Mutating a minibinder against pyridoxamine 5'-phosphate oxidase from Azohydromonas

Target sequence: MDLAALSPAEVEQFLRRERILRLAMDADGERYLLPLGYVWHDGAIYCATIRGRKTRMLQRNPRVAFQVDDSATRDAFDWTSVTGEGTVEFVSDATEIATVSPLFFSRFADMPDWAARQYEARIRAGALIWLRIGPGKMSGREGAPRQAG

Starting binder: GLSEEEENIEDDEEMANIFIESLESEGVEITDEQKDEIRYLYFKYHSGDDDELFPDPAYVEAFEAFKAEVEELLR

Backbone model:
């Protein structure tokens, strides 16, 4: 498999284009990995979530790893992957939330009506939690199909 | 205090209550007994891990099955 490293600008462009990441966390010997929807904004990853196992673990240890790829829509070995590490912060600033919330829901405007109503209900209940992942190191690699001989 | 299992049950119950409230906001009348059954159905399909509406196909499939049973219950 031929792989090419992405430049920082190519990593950022890829993260703007994609919307699903895998988030890996650990706390006190427990490990947890799950996919989350996200939006890239102003040098950071933003996710909307709810109280649960992940938020309890992140409160104990906010350091995470993450991965994004487009393999579900590409041929084998002809896809891009970005991996990174970062620190999660729980967003409490109302202006920041007001900025990223419409960006997130625009990225997922194709969600079915029931999902949209669930997010609305979560917001009304004060149950929606915003996470910001400030990336540290990021590495991007892309596959290149072999040229036909 | 709470064990991890107890915390997961509380999370499932909170999410089920939010789902119930979303139905009530659309004008659906739900008895207390029906609310209890919806909470049970939510736990049955959710498995006690975090409830993300997407992007996992297994979560979507489980949530669709849950919704189908709730629709039958409320008919």
């Amino acid at each position: 498999m031929d792989l090419a490293a992405l430049s920082p600008a190519e990593v950022e462009q890829f993260l703007r284009r994609e919307r699903i990441l895998r988030l890996a966390m650990d706390a006190d010997g427990e490990r947890y990995l799950l996919p989350l929807g996200y939006v890239w904004h102003d040098g950071a990853i933003y996710c909307a979530t709810i109280r649960g196992r992940k938020t309890r673990m992140l409160q104990r240890n906010p350091r995470v790893a993450f991965q994004v790829d487009d393999s579900a829509t590409r041929d084998a070995f002809d896809w891009t992957s970005v991996t990174g590490e970062g620190t999660v912060e729980f967003v409490s600033d109302a202006t920041e939330i007001a900025t990223v919330s419409p960006l997130f829901f625009s990225r997922f405007a194709d969600m079915p009506d029931w999902a949209a109503r669930q997010y609305e209900a979560r917001i009304r209940a004060g149950a929606l939690i915003w996470l910001r992942i400030g990336p540290g190191k990021m590495s991007g690699r892309e596959g290149a199909p072999r040229q036909a001989g | 205090g709470l064990s991890e299992e107890e915390e997961n049950i509380e999370d499932d119950e909170e999410m089920a209550n939010i789902f119930i409230e979303s139905l009530e906001s659309e004008g659906v009348e739900i008895t207390d007994e029906q609310k209890d059954e919806i909470r049970y159905l939510y736990f049955k399909y959710h498995s006690g891990d975090d409830d993300e509406l997407f992007p996992d196909p297994a979560y979507v499939e489980a949530f669709e099955a849950f919704k189908a049973e709730v629709e039958e219950l409320l008919r």

The site combined a basic patch on the target (Arg51, Arg53, Lys54, Arg56), a largely nonpolar stretch (Ile20 and Tyr32 to Gly37), and a helical face from Trp114 to Ala125. All structures and binding effects here are computed, not measured. Mutations are in the binder, and "the template" means the best design so far.

The first trial was E7L. Binder Glu7, in helix 1, had lain against target Arg56 and formed a salt bridge with it. As a result of E7L, much predicted affinity was lost. No reliable pose emerged, possibly because leucine could not pair with the arginine's charge.

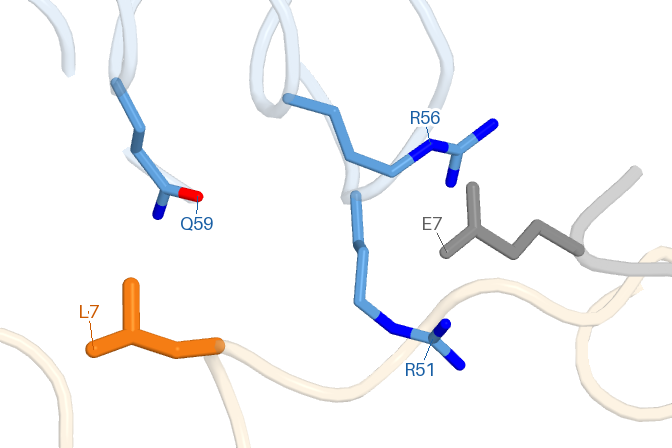
E7L laid onto the earlier pose near target Arg51, Arg56 and Gln59, with the old side chain gray, the new one orange and target residues blue. The close-ups each come from a single predicted structure, whose polar contacts are dashed; the discussion ignores those that don't recur across predictions.

Next came E4F+E52L. Binder Glu4 had sat near the like charge of target Glu30, while loop residue Glu52 touched Leu36, hydrogen bonded to Thr49 and paired with Lys54. This combination greatly weakened predicted affinity. The pose became uncertain. Losing Glu52's polar contacts was a plausible cause, though neither mutation was tested alone.

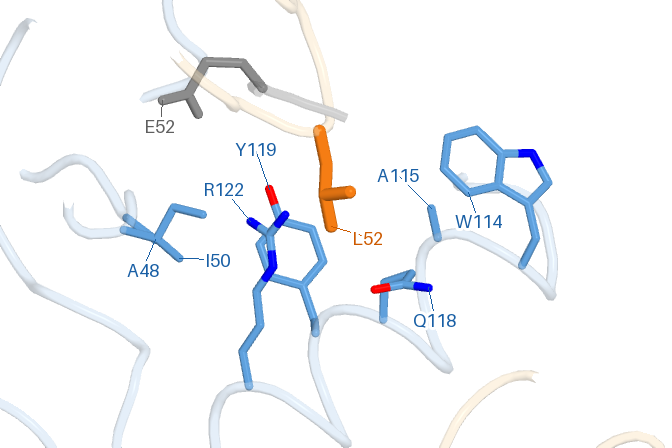
E52L with target Ala48, Ile50, Trp114, Ala115, Gln118, Tyr119 and Arg122.

D50A removed a loop carboxylate that had hydrogen bonded to target Tyr32 and the backbone of Arg53 and Lys54, and paired with Lys54's charge. One would expect this variant to bind more weakly than the template. It had no dependable pose, presumably because a methyl group could make none of those bonds.

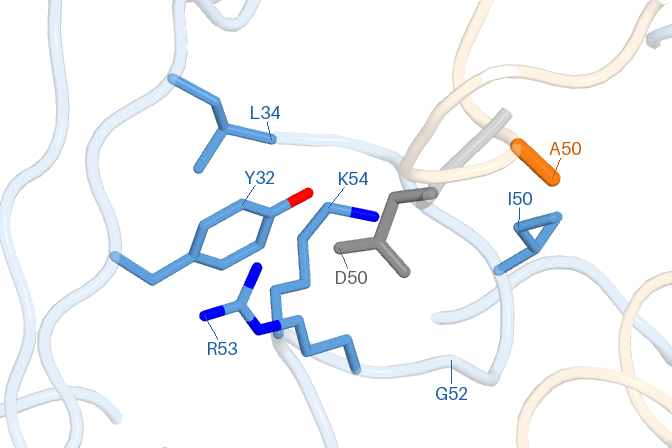
D50A with target Tyr32, Leu34, Ile50, Gly52, Arg53 and Lys54.

D56G changed a loop residue that had only grazed target Pro35. Once it was introduced, the modelled interaction weakened sharply. The binder could not be placed reliably. So light a contact did not explain this, but glycine may have loosened the loop.

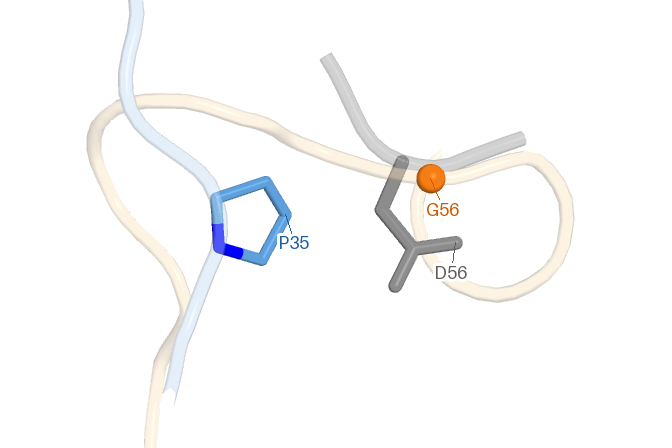
D56G laid onto the earlier pose beside target Pro35.

I18A+D50E shortened binder Ile18, which had rested against target Ala121, Arg122 and Ala125, and lengthened Asp50 at the basic patch. Predicted affinity fell steeply as a result. Again the pose was uncertain. Lost nonpolar contact, a misplaced carboxylate or both could have been responsible.

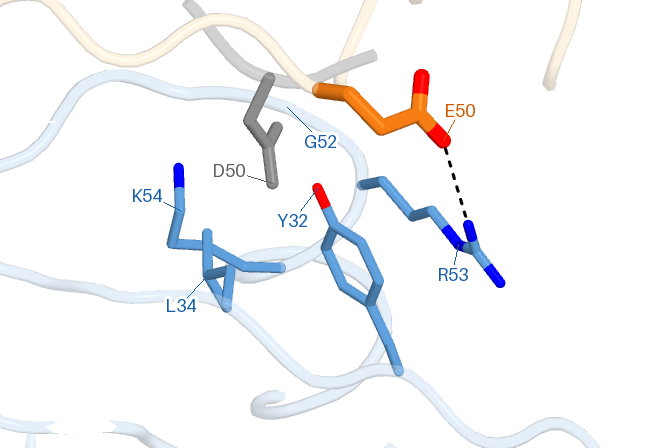
D50E with target Tyr32, Leu34, Gly52, Arg53 and Lys54.

In Y40A+P55H, binder Tyr40 in helix 2 had made no consistent target contact, while loop residue Pro55 had touched Ile20, Pro35 and Leu36. The pair improved predicted affinity and became the template. His55 met Ile20, Leu36 and Gly37, hydrogen bonding to the Gly37 backbone, and binder Phe54 reached Met111. The new bond may have helped, but an indirect contribution from Ala40 could not be excluded.

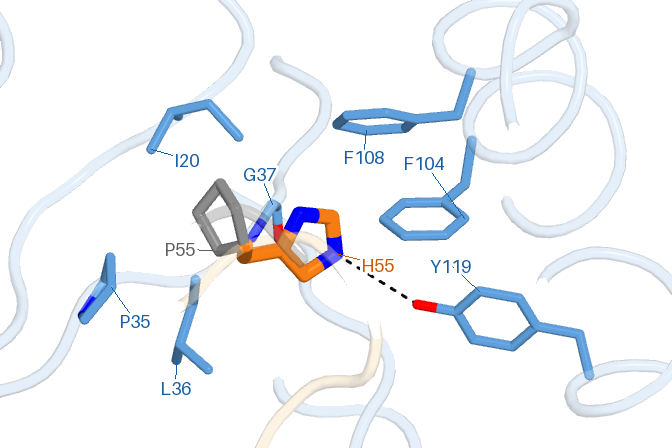
P55H with target Ile20, Pro35, Leu36, Gly37, Phe104, Phe108 and Tyr119.

K67L altered a helix 3 residue lying against target Trp114. This variant would be expected to bind more tightly, and it was carried forward. Leu67 kept the contact and binder Glu64 also settled against Trp114, although His55 lost its Leu36 contact and its bond to Gly37. A nonpolar side chain probably suited the indole ring better than a flexible, charged one.

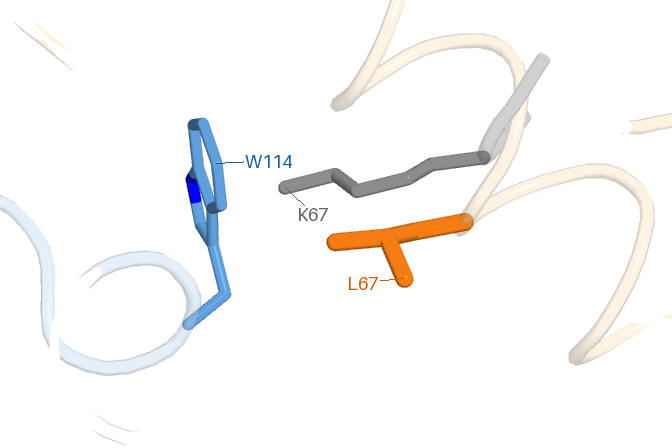
K67L beside target Trp114.

E7F+L53N replaced binder Glu7, still paired with target Arg56, and loop residue Leu53, which had no regular contact in this template. With both introduced, the modelled interaction persisted about unaltered, so the template stayed. Phe7 lay against Arg56, Asn53 hydrogen bonded to the Pro35 backbone, and binder Phe54 left Phe108 and Met111. Gains and losses may have cancelled, with the aromatic ring perhaps partly replacing the salt bridge.

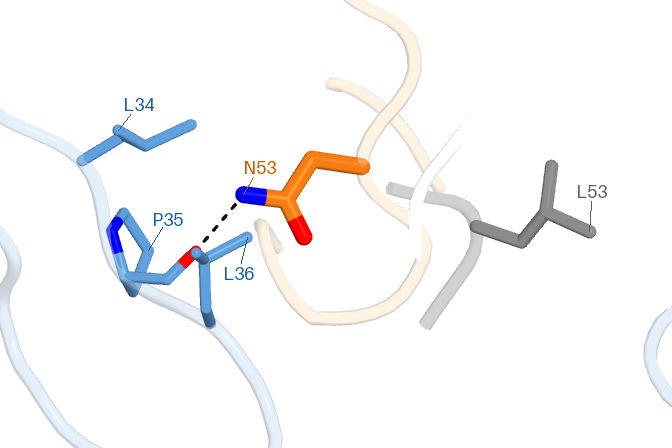
L53N near target Leu34, Pro35 and Leu36, with the old binder laid onto the new pose.

I18W enlarged the binder residue facing target Ala121, Arg122 and Ala125. The result was a large loss of predicted affinity. No trustworthy pose remained, suggesting that tryptophan was too bulky for this spot.

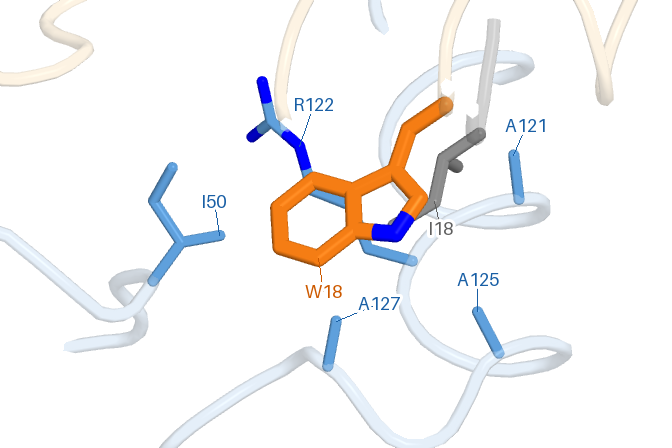
I18W with target Ile50, Ala121, Arg122, Ala125 and Ala127.

F63Y added a hydroxyl to a helix 3 ring that had touched target Trp114 and Gln118. It left predicted affinity about as it was and was not kept. Tyr63 held on to Trp114 but not Gln118, so the contact with tryptophan seemed the more important one.

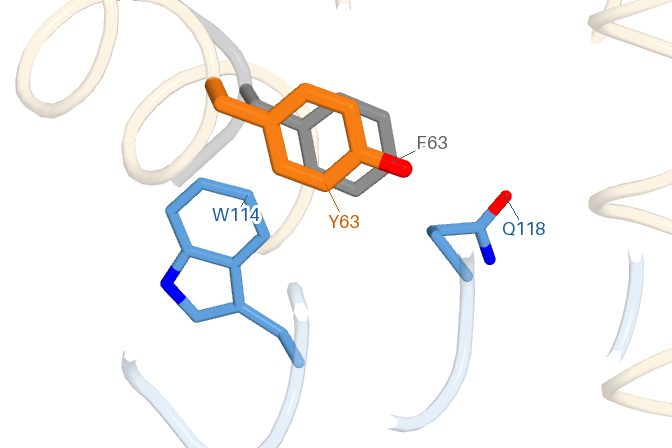
F63Y with target Trp114 and Gln118.

E7M+F19L changed the binder's Glu7, partner of target Arg56, and Phe19, which only brushed Gln118. One would expect weaker binding than with the template. Met7 touched Arg56 without a salt bridge, and Leu19 stayed marginal. The missing charge may have mattered, although the earlier Phe7 variant coped without it and Leu19 could have shared the blame.

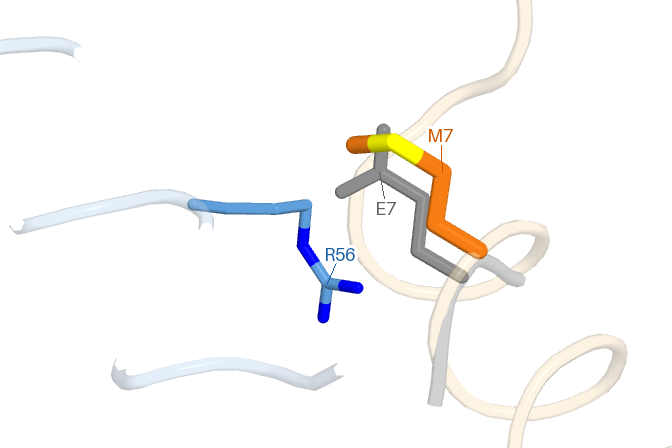
E7M beside target Arg56.

L67I swapped the binder's leucine against target Trp114 for its isomer. The modelled interaction was essentially unchanged, and leucine stayed. Ile67 also touched the ring, suggesting that nonpolar character counted for more than branching.

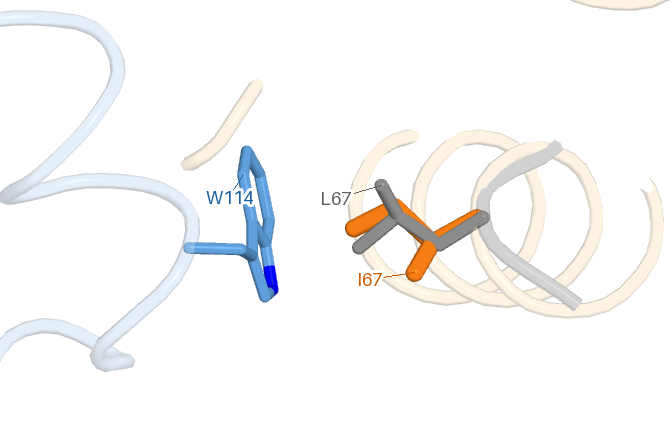
L67I beside target Trp114.

I18T put a smaller, polar residue at the binder position contacting target Ala121, Arg122 and Ala125. Much predicted affinity was lost as a result. Thr18 reached Ala121 and Arg122 but not Ala125. Taken with the tryptophan trial, this pointed to a need for a medium-sized hydrophobic side chain.

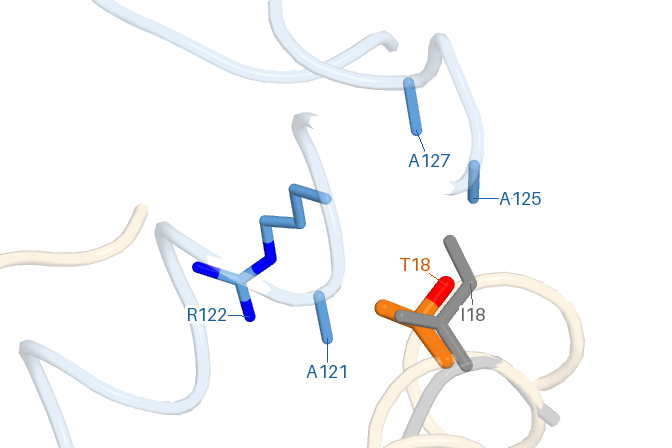
I18T with target Ala121, Arg122, Ala125 and Ala127.

N8S shortened a helix 1 residue that had hydrogen bonded to target Arg56. It improved predicted affinity and gave a new template. Ser8 hardly reached Arg56, while binder Glu4 gained contact with Arg53. The contacts did not clearly explain the gain, though a smaller residue may have let the helix settle against the basic patch.

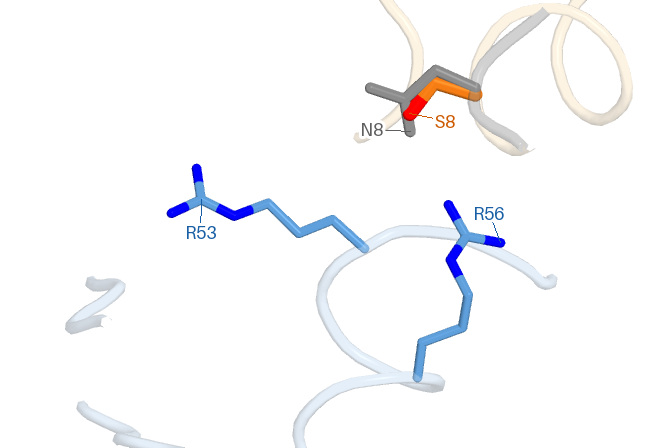
N8S with target Arg53 and Arg56.

H55I replaced a binder histidine that by then touched only target Ile20. This variant would be expected to bind about as tightly as the template, and it was not adopted. Ile55 contacted Ile20, Pro35 and Gly37, so broader contact there apparently brought little benefit.

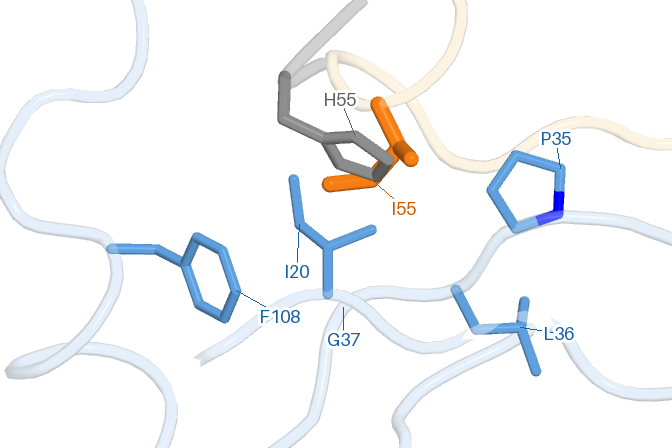
H55I with target Ile20, Pro35, Leu36, Gly37 and Phe108.

D49W changed the loop aspartate that now held Asp50's original role, bonding to target Tyr32, the Arg53 and Lys54 backbone, and the Lys54 side chain. Once it was introduced, the modelled interaction stayed much the same, and so did the template. Trp49 found no lasting contact, but binder Asp50 met Tyr32 and Asp51 met Leu36. The neighbouring aspartates may have compensated.

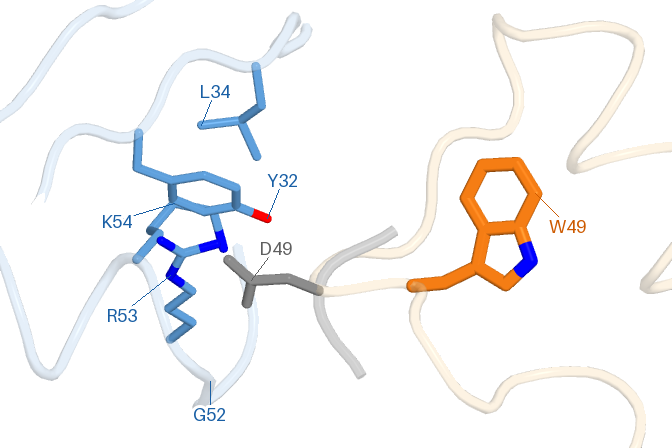
D49W with target Tyr32, Leu34, Gly52, Arg53 and Lys54.

E64M replaced a helix 3 glutamate that both touched target Trp114 and hydrogen bonded to it. Predicted affinity dropped heavily as a result. Met64 kept the contact without the bond, and binder Glu4, Glu52 and Leu53 lost contacts elsewhere. The hydrogen bond probably helped position the binder.

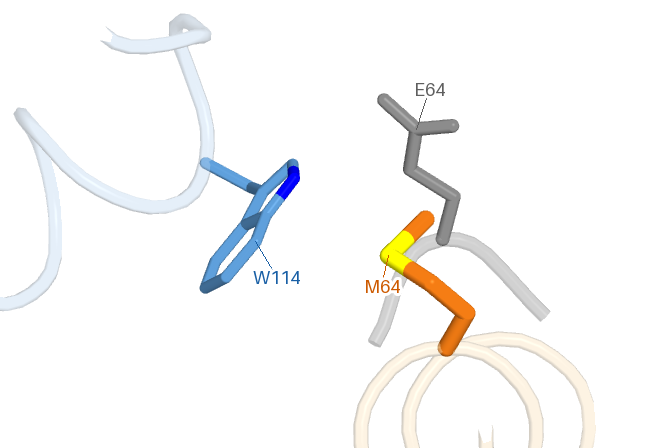
E64M beside target Trp114.

E7L+F63D changed binder Glu7, paired with target Arg56, and Phe63, set against Trp114 and Gln118. The combination greatly weakened predicted affinity. Leu7 touched Arg56 without a salt bridge, Asp63 scarcely reached either partner, and Glu64 lost its bond to Trp114. Losing the ring probably hurt, but E7L had already been costly alone.

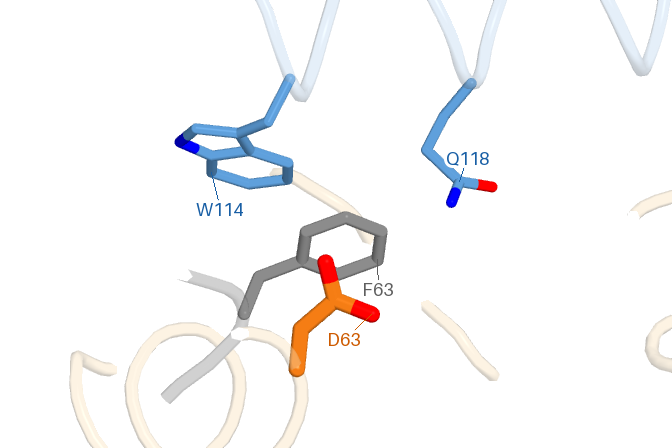
F63D with target Trp114 and Gln118.

The best design overall was Y40A+P55H+K67L+N8S, predicted to bind far better than the starting binder, with a confidently modelled interface.

Final binder: GLSEEEESIEDDEEMANIFIESLESEGVEITDEQKDEIRALYFKYHSGDDDELFHDPAYVEAFEAFLAEVEELLR

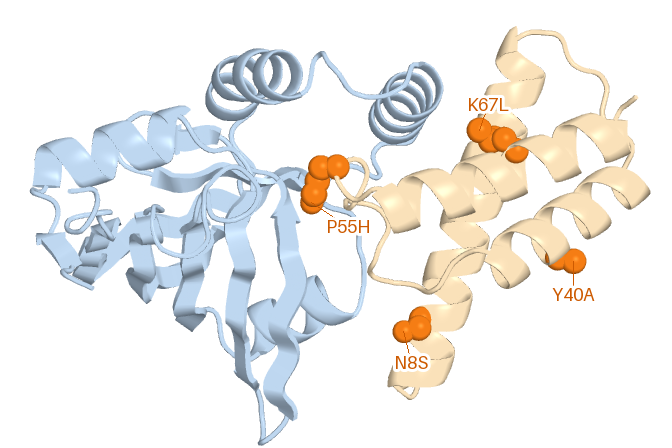
The final complex, with the target pale blue, the binder pale orange and side chains that differ from the start as orange spheres.

The predictions favored acidic binder residues facing the target's basic patch: Glu4, Glu7, Asp11 and Glu14 toward Arg51 and Arg56, and Asp49 and Glu52 toward Lys54. Asp49 was replaceable, whereas Asp50 was worth keeping. On the target's helical face, they favored isoleucine at binder position 18 and, around Trp114, an aromatic ring at 63, a hydrogen-bonding glutamate at 64 and leucine or isoleucine at 67. Serine was preferred to asparagine at 8, and histidine or isoleucine served at 55. The changes they disfavored were leucine at 7, a bulky or small polar residue at 18, alanine at 50, glycine at 56 and methionine at 64.